Designing a minibinder for a KfrB domain

The target is a KfrB domain-containing protein from Pseudomonadota, possibly just one domain of it. The site is a patch where strands meet loops, with hydrophobic residues at its centre and polar ones around the edge.

The target sequence is MVTQKLRIVVMNGQKIIQALVNNEWETTGTIKKAEEGIKPGIYNIYLAKIPEDKKQYEGKILYVDKENEVFYQQTGKDFIVHRLNMVNGKPVAGNDVVVEYDGEKANIAQNDSLKKKRVLKI

Our starting binder, of 87 residues, is GFRLYAFVEAPDNDEEEVEDLDIRVLELTETEVIVEVNGVRRRLEMDGPYPTGPLYVDGDILLLNVNLDRDDDGELVVYIFVFRRRR

Structure prediction before any mutation:
Amino acid sequence: MVTQKLRIVVMNGQKIIQALVNNEWETTGTIKKAEEGIKPGIYNIYLAKIPEDKKQYEGKILYVDKENEVFYQQTGKDFIVHRLNMVNGKPVAGNDVVVEYDGEKANIAQNDSLKKKRVLKI
Amino acid sequence: GFRLYAFVEAPDNDEEEVEDLDIRVLELTETEVIVEVNGVRRRLEMDGPYPTGPLYVDGDILLLNVNLDRDDDGELVVYIFVFRRRR
């Protein structure tokens, strides 16, 4: 089985998924608009760790890979790869979430409390 | 062609060293970004989030994609993507 390394490049408002092919990063699939809240940068999600039981992971969902049935979450300086079939709920890229594991199941909750209404004073 | 070679985010991660490339952000304001590329200062005059013209660095022709923004606290941040000519 050949495992391709993936990374995400977010620049110019676009989210670009790349795979390492013959020592070169090549763009895969269709380039899409980057979700609000995902900062520009290079996200080396090939370094993502598998979640541990009885742990909780807080951070922004970077990419939902439906073909491989996983999604990637940034937690501080780390990345976590979650299996879609283990998580109760629908992960949405761009959302800040908490994923809590209990056995081989996990619950996902949105952390939308930081989304504040902007108040303009005249 | 060109390859994405390095990424710098100032002020949090304001420098990068990859092989024979050393880049760092020295200053940033709403109207200009000063970078140092391999010891040479370069001034990028900004028009909103983007520089007013293309930026090239001699040698392997490094094209810098620059984006000026603000973080959640309203502080200036700059994102710089460095491209390098493939041989």
């Amino acid at each position: 089985m050949v495992t391709q390394k993936l990374r995400i490049v977010v620049m110019n408002g676009q989210k670009i998924i790349q795979a390492l092919v013959n020592n070169e990063w090549e763009t895969t699939g269709t380039i899409k608009k980057a979700e609000e809240g995902i900062k520009p940068g290079i996200y080396n999600i090939y370094l993502a760790k598998i979640p541990e039981d009885k742990k909780q992971y807080e951070g922004k969902i970077l990419y939902v890979d439906k073909e491989n049935e996983v999604f990637y979450q940034q937690t501080g300086k780390d990345f976590i790869v979650h299996r879609l079939n283990m998580v109760n709920g629908k992960p949405v890229a761009g959302n800040d979430v908490v994923v809590e594991y209990d056995g081989e199941k996990a619950n996902i909750a949105q952390n939308d409390s930081l989304k504040k209404k902007r108040v303009l004073k005249i | 062609g060109f390859r994405l070679y390095a990424f710098v985010e100032a002020p949090d991660n304001d420098e990068e060293e990859v092989e024979d490339l050393d880049i760092r952000v020295l200053e940033l304001t709403e109207t200009e970004v000063i970078v140092e590329v391999n010891g040479v200062r370069r001034r990028l005059e900004m028009d909103g989030p983007y520089p007013t013209g293309p930026l090239y660095v001699d040698g392997d022709i490094l094209l810098l994609n620059v984006n000026l923004d603000r973080d959640d606290d309203g502080e200036l941040v700059v994102y710089i993507f460095v491209f390098r000519r493939r041989r």

On the target, V9, V10, M11, G41 and I42 lie in strands, flanked by R7 and E24, while N12, G13, K39 and P40 lie in loops. The binder meets this surface with L4 and F7 from its first strand and Y79, F81 and F83 from its eighth. Binder N65 hydrogen-bonds to target N12, and binder R3 and R86 form salt bridges with target E24.

Every structure and every change in binding here is computed, not measured. In each round a script makes a substitution in the best design so far, which we call the template, and we compare the two.

We begin with F81->W, and predicted affinity for the target is sharply reduced. Binder F81 sits in the middle of the interface, against target V9, M11, P40 and G41. With tryptophan there, the binder can no longer be placed reliably on the target. Glycine has no side chain, so a flat ring can lie close over G41, and the larger indole may not fit that space. We keep F81.

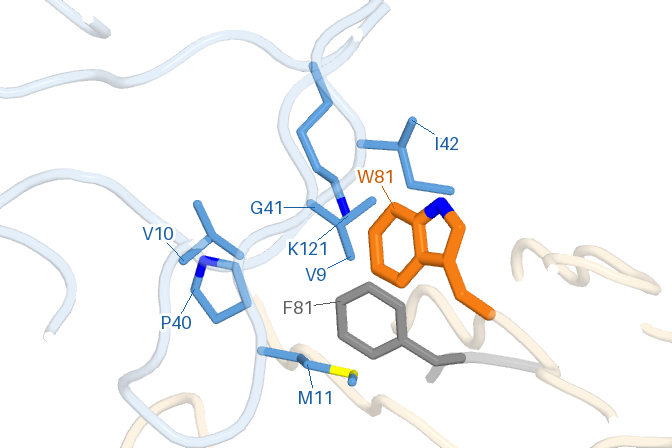
F81->W near target V9, M11, P40 and G41, with the old side chain in gray, the new one in orange and the target's residues in blue. Here and below, any dashes link polar atoms that lie close in one sampled model; a bond that most other predictions lack is treated as absent in the text.

Round two, L4->F, seems to hurt predicted binding badly. In the first strand, binder L4 rests against target V9 and I42, one branched aliphatic side chain meeting others. The variant has no trustworthy bound arrangement. Phenylalanine is also hydrophobic, so the trouble is probably its bulk or its rigid shape. The template stands.

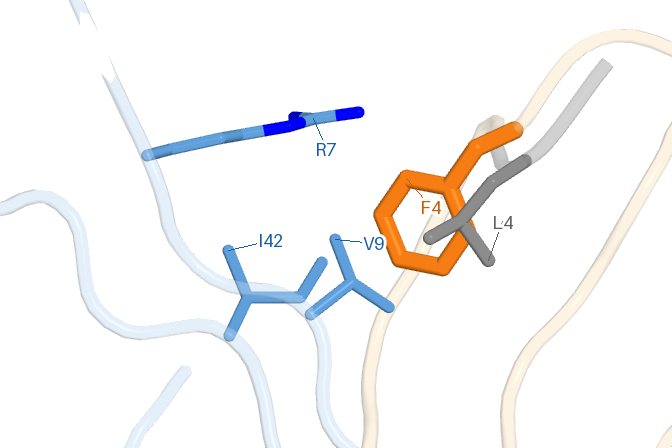
L4->F beside target R7, V9 and I42.

The likely effect of F81->L, in round three, is that binding gets much weaker. Leucine keeps the greasy character but offers no broad face to spread from target V9 and M11 across to P40 and G41, and the modelled complex becomes uncertain. Going smaller apparently serves no better than going larger, and we discard it.

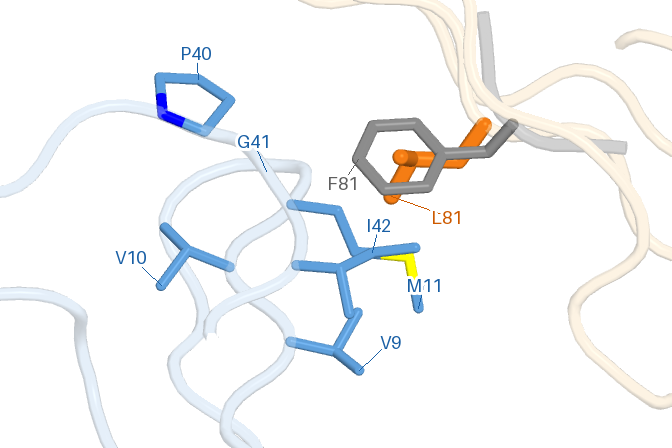
F81->L among target V9, M11, P40 and G41.

In round four, it would seem that Y79->V leaves predicted affinity far lower. Binder Y79, on the same strand as F81, lies against target P40. Aromatic rings often stack well on proline, and valine is probably too short to take over that job. No dependable binding mode emerges, so the tyrosine stays.

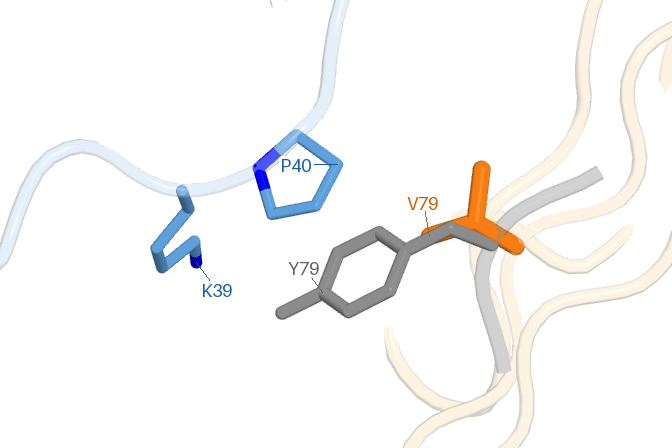
Y79->V near target K39 and P40, with the variant overlaid on the template's pose.

Following L4->R in round five, computed affinity decreases steeply relative to the template. A long, positively charged side chain replaces the leucine that covered target V9 and I42, and the binder's position becomes unclear. Burying a charge against hydrocarbon is costly, which may be the reason. We keep L4.

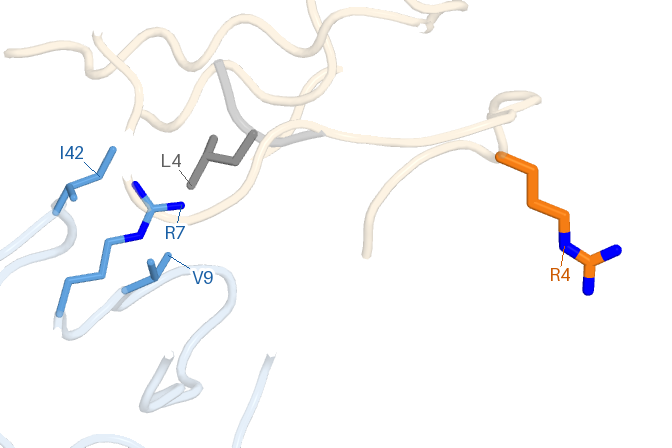
L4->R near target R7, V9 and I42, overlaid on the template's pose.

Round six is L4->K, and the predicted verdict is a severely impaired binder. Lysine has a hydrocarbon stem, but that seems a poor stand-in for leucine's compact, branched tip against target V9 and I42, and it still ends in a charge. Again there is no convincing complex, and the template is unchanged.

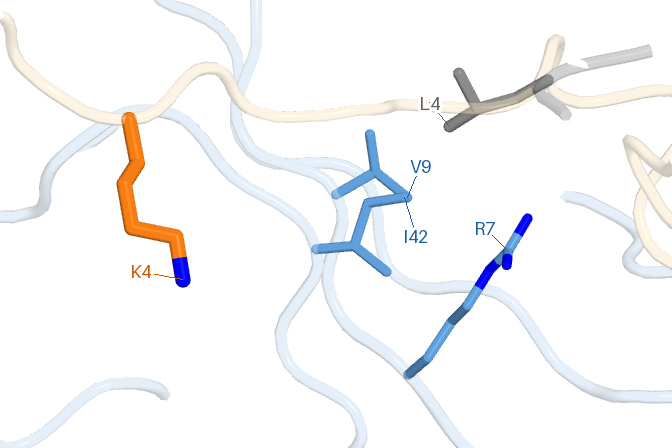
L4->K near target R7, V9 and I42, overlaid on the template's pose.

After N65->L, in round seven, predicted affinity is greatly reduced. Binder N65, in the seventh strand, hydrogen-bonds to target N12. Leucine is similar in size, but its side chain can neither donate nor accept such a bond, and the docking becomes unreliable. This edge of the site appears to need a polar partner, so N65 stays.

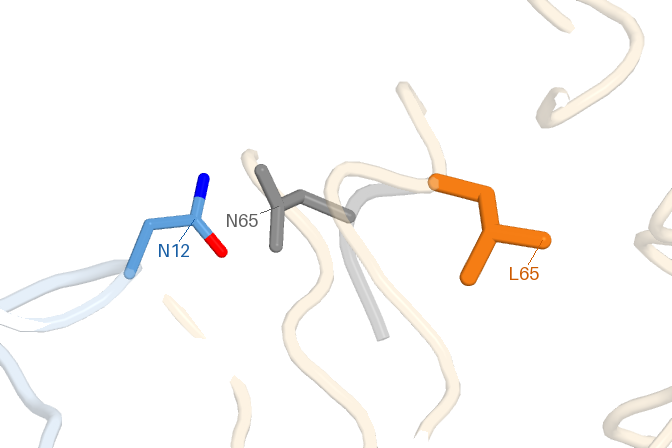
N65->L next to target N12.

Round eight, F81->M, appears to do serious harm to modelled binding. Methionine is hydrophobic and flexible, so in principle it could mould itself to target V9, M11, P40 and G41. Yet the variant finds no well-defined seat on the target. The suggestion is that the flat, rigid phenyl ring matters in itself, and we retain it.

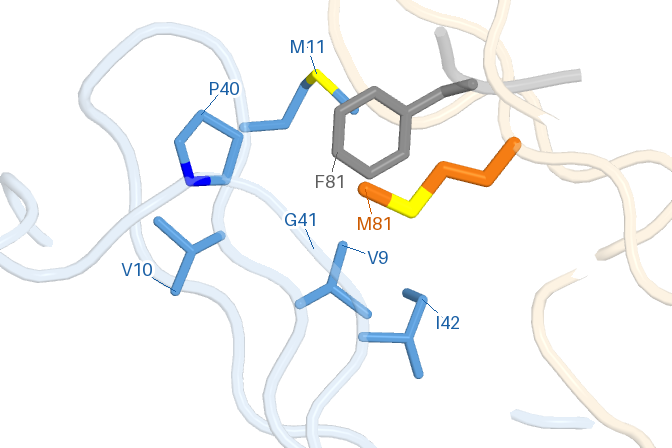
F81->M among target V9, M11, P40 and G41.

With F81->Q in round nine, the expected effect is much weaker binding. Glutamine gives up the ring and brings a polar amide to the largely nonpolar surface around target M11 and P40. The bound structure is again in doubt. Taken together, tryptophan, leucine, methionine and glutamine point to a spot that selects for phenylalanine's particular size and shape, and the template keeps it.

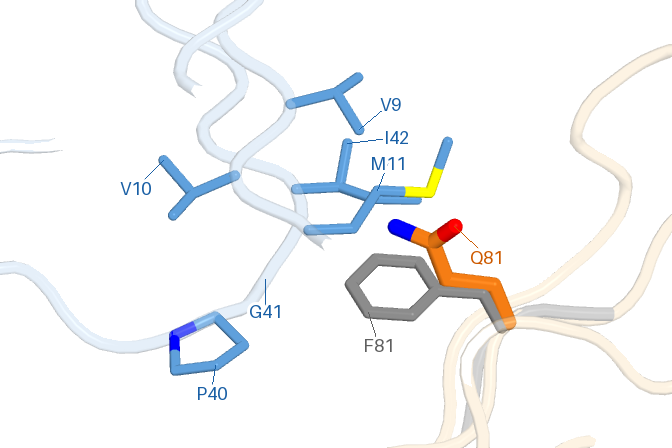
F81->Q near target V9, M11, P40 and G41, overlaid on the template's pose.

Round ten brings E9->A, which looks to leave computed affinity much lower. Binder E9, in the first strand, has no persistent contact with the target, yet without it the complex cannot be modelled with confidence. The contacts do not explain this. A longer-range attraction to target K39 is one guess, and an effect on the binder's own sheet is another. We keep E9.

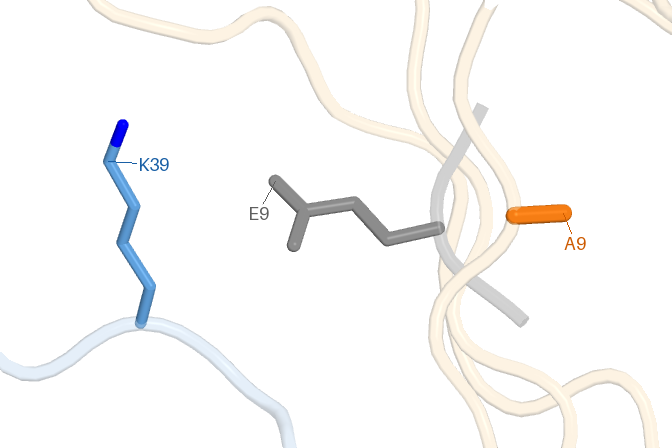
E9->A with target K39.

In round eleven we have F7->H, and predicted affinity falls a long way below the template's. Binder F7 covers target P40, G41 and I42 from the first strand. Histidine is still a flat ring, but a smaller and more polar one, and no reliable placement results. This stretch of the target seems to prefer a fully nonpolar face, so F7 remains.

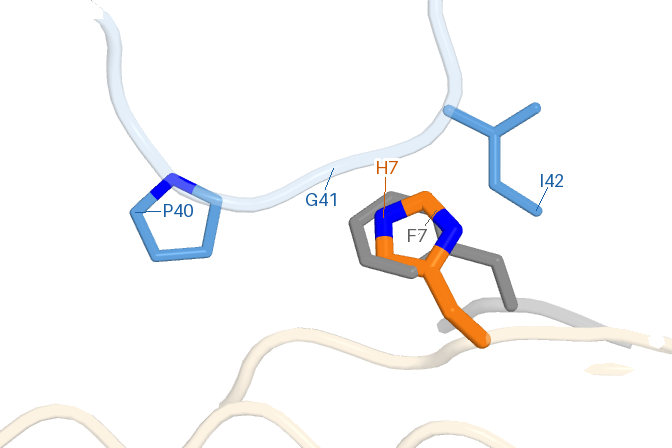
F7->H beside target P40, G41 and I42.

For F83->S, round twelve, the computed verdict is an impaired binder, though less drastically so than in the earlier rounds. Binder F83, in the eighth strand, leans on target M11, whereas the small, polar serine makes no lasting contact. The milder penalty may reflect F83's narrower role, since F81 also covers M11. We still keep the phenylalanine.

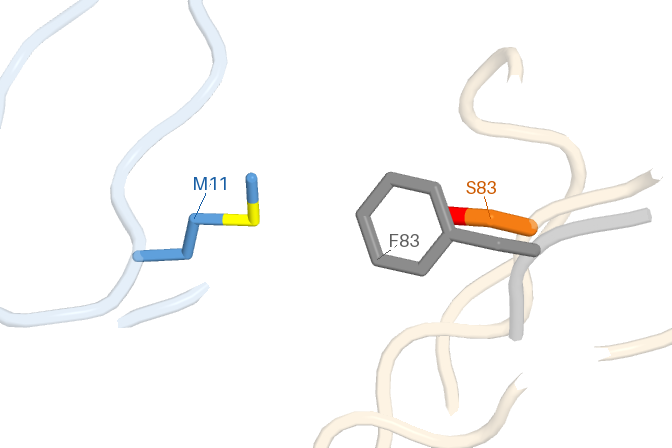
F83->S next to target M11.

Predicted affinity after L4->E, in round thirteen, is heavily reduced. A carboxylate replaces the leucine that met target V9 and I42, and the binder has no settled position. Since both signs of charge fare badly here, and so does phenylalanine, the simplest reading is that this spot wants a nonpolar side chain of about leucine's shape. L4 stays.

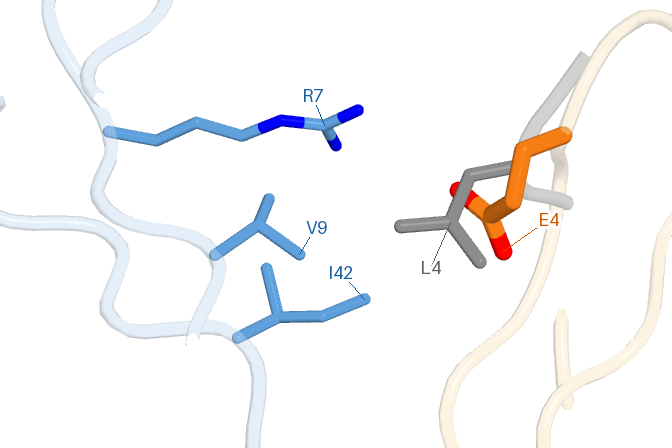
L4->E near target R7, V9 and I42, overlaid on the template's pose.

Round fourteen, I61->D, seems to help predicted binding. Binder position 61 is in the seventh strand, and neither the isoleucine nor the aspartate keeps up any contact with the target. The contacts therefore offer no explanation, although trading a hydrophobic residue for an acidic one could act through the binder's conformation or overall charge. The D61 variant becomes the template.

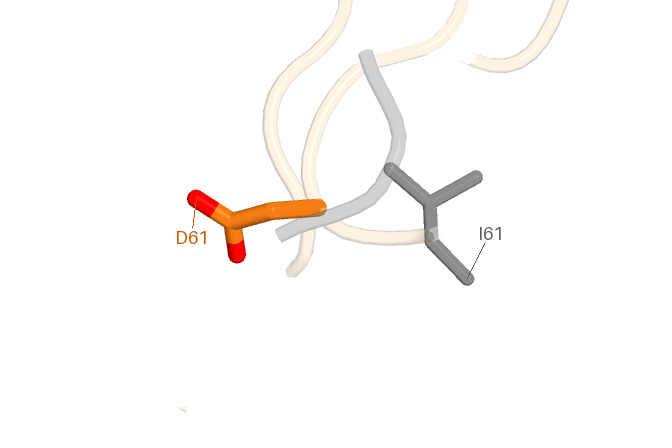
I61->D, with no target residue close enough to be drawn.

The likely effect of G1->N, in round fifteen, is that modelled binding gets stronger. This is the loop at the binder's amino terminus, and neither residue engages the target steadily. Elsewhere, however, binder N67 in the seventh strand now rests against target M11. The benefit may come from a small adjustment in how the binder sits, though how position 1 would cause that is unclear. We carry N1 forward along with D61.

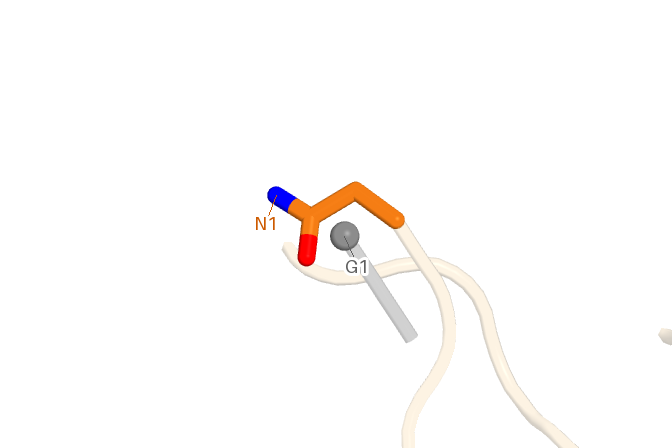
G1->N, with no target residue near enough to appear.

In round sixteen, D73->L would seem to leave predicted affinity lower than the new template's. Binder position 73 is in a loop and has no regular contact with the target before or after. What disappears is a hydrogen bond that the template makes from another loop, between binder Y50 and the backbone of target G13. Aspartate often helps shape a turn, so the effect may be indirect. We keep D73.

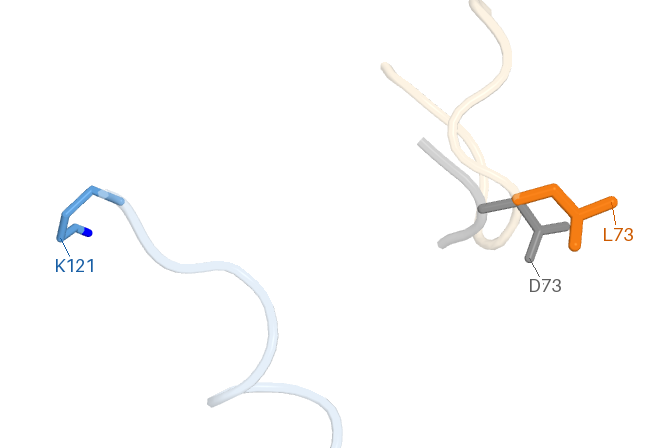
D73->L with target K121.

Following N67->D in round seventeen, computed affinity decreases markedly. In the template, binder N67 lies against target M11 and P40 and hydrogen-bonds to both the side chain and the backbone of target N12. Aspartate retains only the backbone bond. The binder also shifts, losing the bonds from its Y50 to target G13 and from its N65 to target N12.

The two side chains have nearly the same shape, but aspartate cannot donate a hydrogen bond and puts a charge beside nonpolar residues. That plausibly unsettles the whole polar network, and N67 stays.

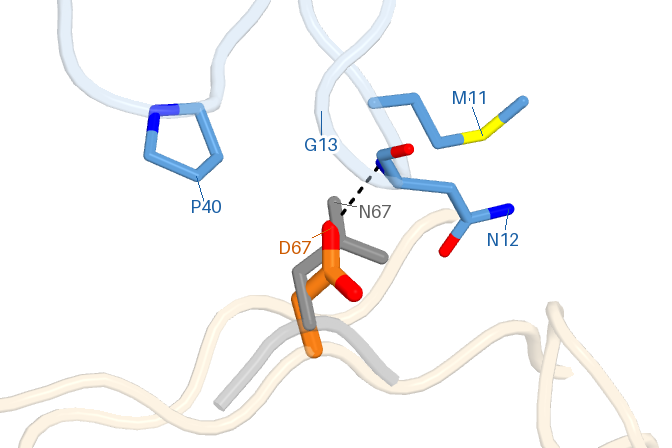
N67->D among target M11, N12, G13 and P40.

Round eighteen is D69->K, and the predicted verdict is a much poorer binder. Binder D69, further along the seventh strand, has no stable target contact, and the lysine only grazes target P40. Meanwhile binder Y50 loses both its packing against target N12 and its bond to the G13 backbone, and binder N67 comes away from target M11. Reversing the charge may nudge the binder out of its best alignment. We keep D69.

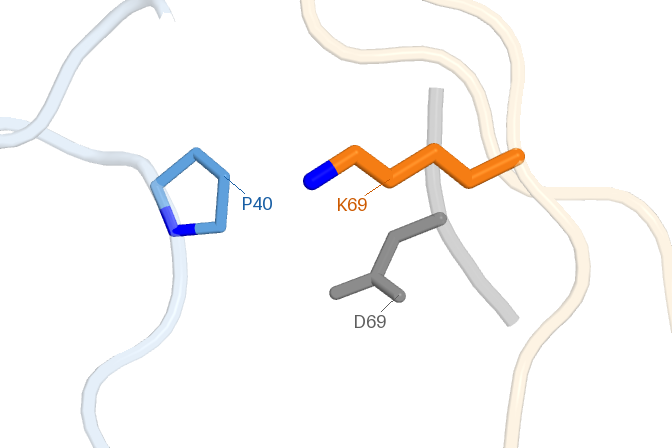
D69->K near target P40.

The best design overall thus carries I61->D and G1->N. It is predicted to bind far better than the starting design, with a confidently modelled interface, although neither changed residue is in steady contact with the target.

Its sequence is NFRLYAFVEAPDNDEEEVEDLDIRVLELTETEVIVEVNGVRRRLEMDGPYPTGPLYVDGDDLLLNVNLDRDDDGELVVYIFVFRRRR

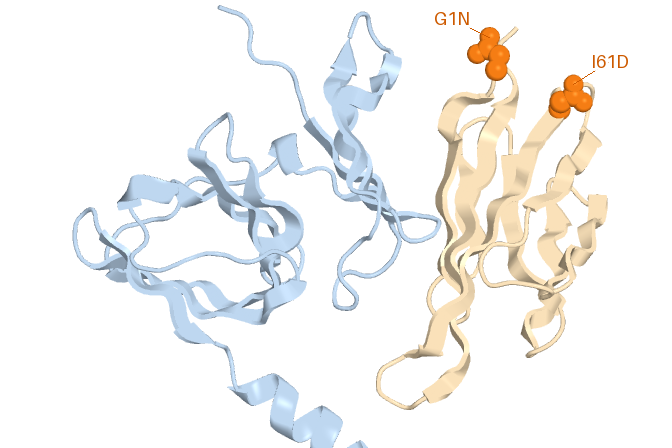
The final complex, with the target in pale blue, the binder in pale orange and the side chains that differ from the start as orange spheres.

So what does this target want from a binder? The predictions favor a closely fitted hydrophobic centre: leucine at binder position 4 against target V9 and I42, phenylalanine at 7 over P40, G41 and I42, and phenylalanine at 81 over M11, P40 and G41. Beside these they favor aromatic rings, with binder Y79 against target K39 and P40 and binder F83 against target M11.

Around that centre, they favor neutral amides at binder positions 65 and 67 to hydrogen-bond with target N12. The best model also has binder Y50 reaching target N12 and the G13 backbone, and binder R86 paired with target E24, though neither was substituted. Away from direct contact, the predictions favor N1 and D61 in the binder, and keeping its acidic E9, D69 and D73.

What they disfavor is charge or polarity in the hydrophobic centre, a nonpolar or charged replacement for the amides facing target N12, and the assumption that one hydrophobic side chain can stand in for another. At binder positions 4 and 81, shape appears to matter as well as chemistry.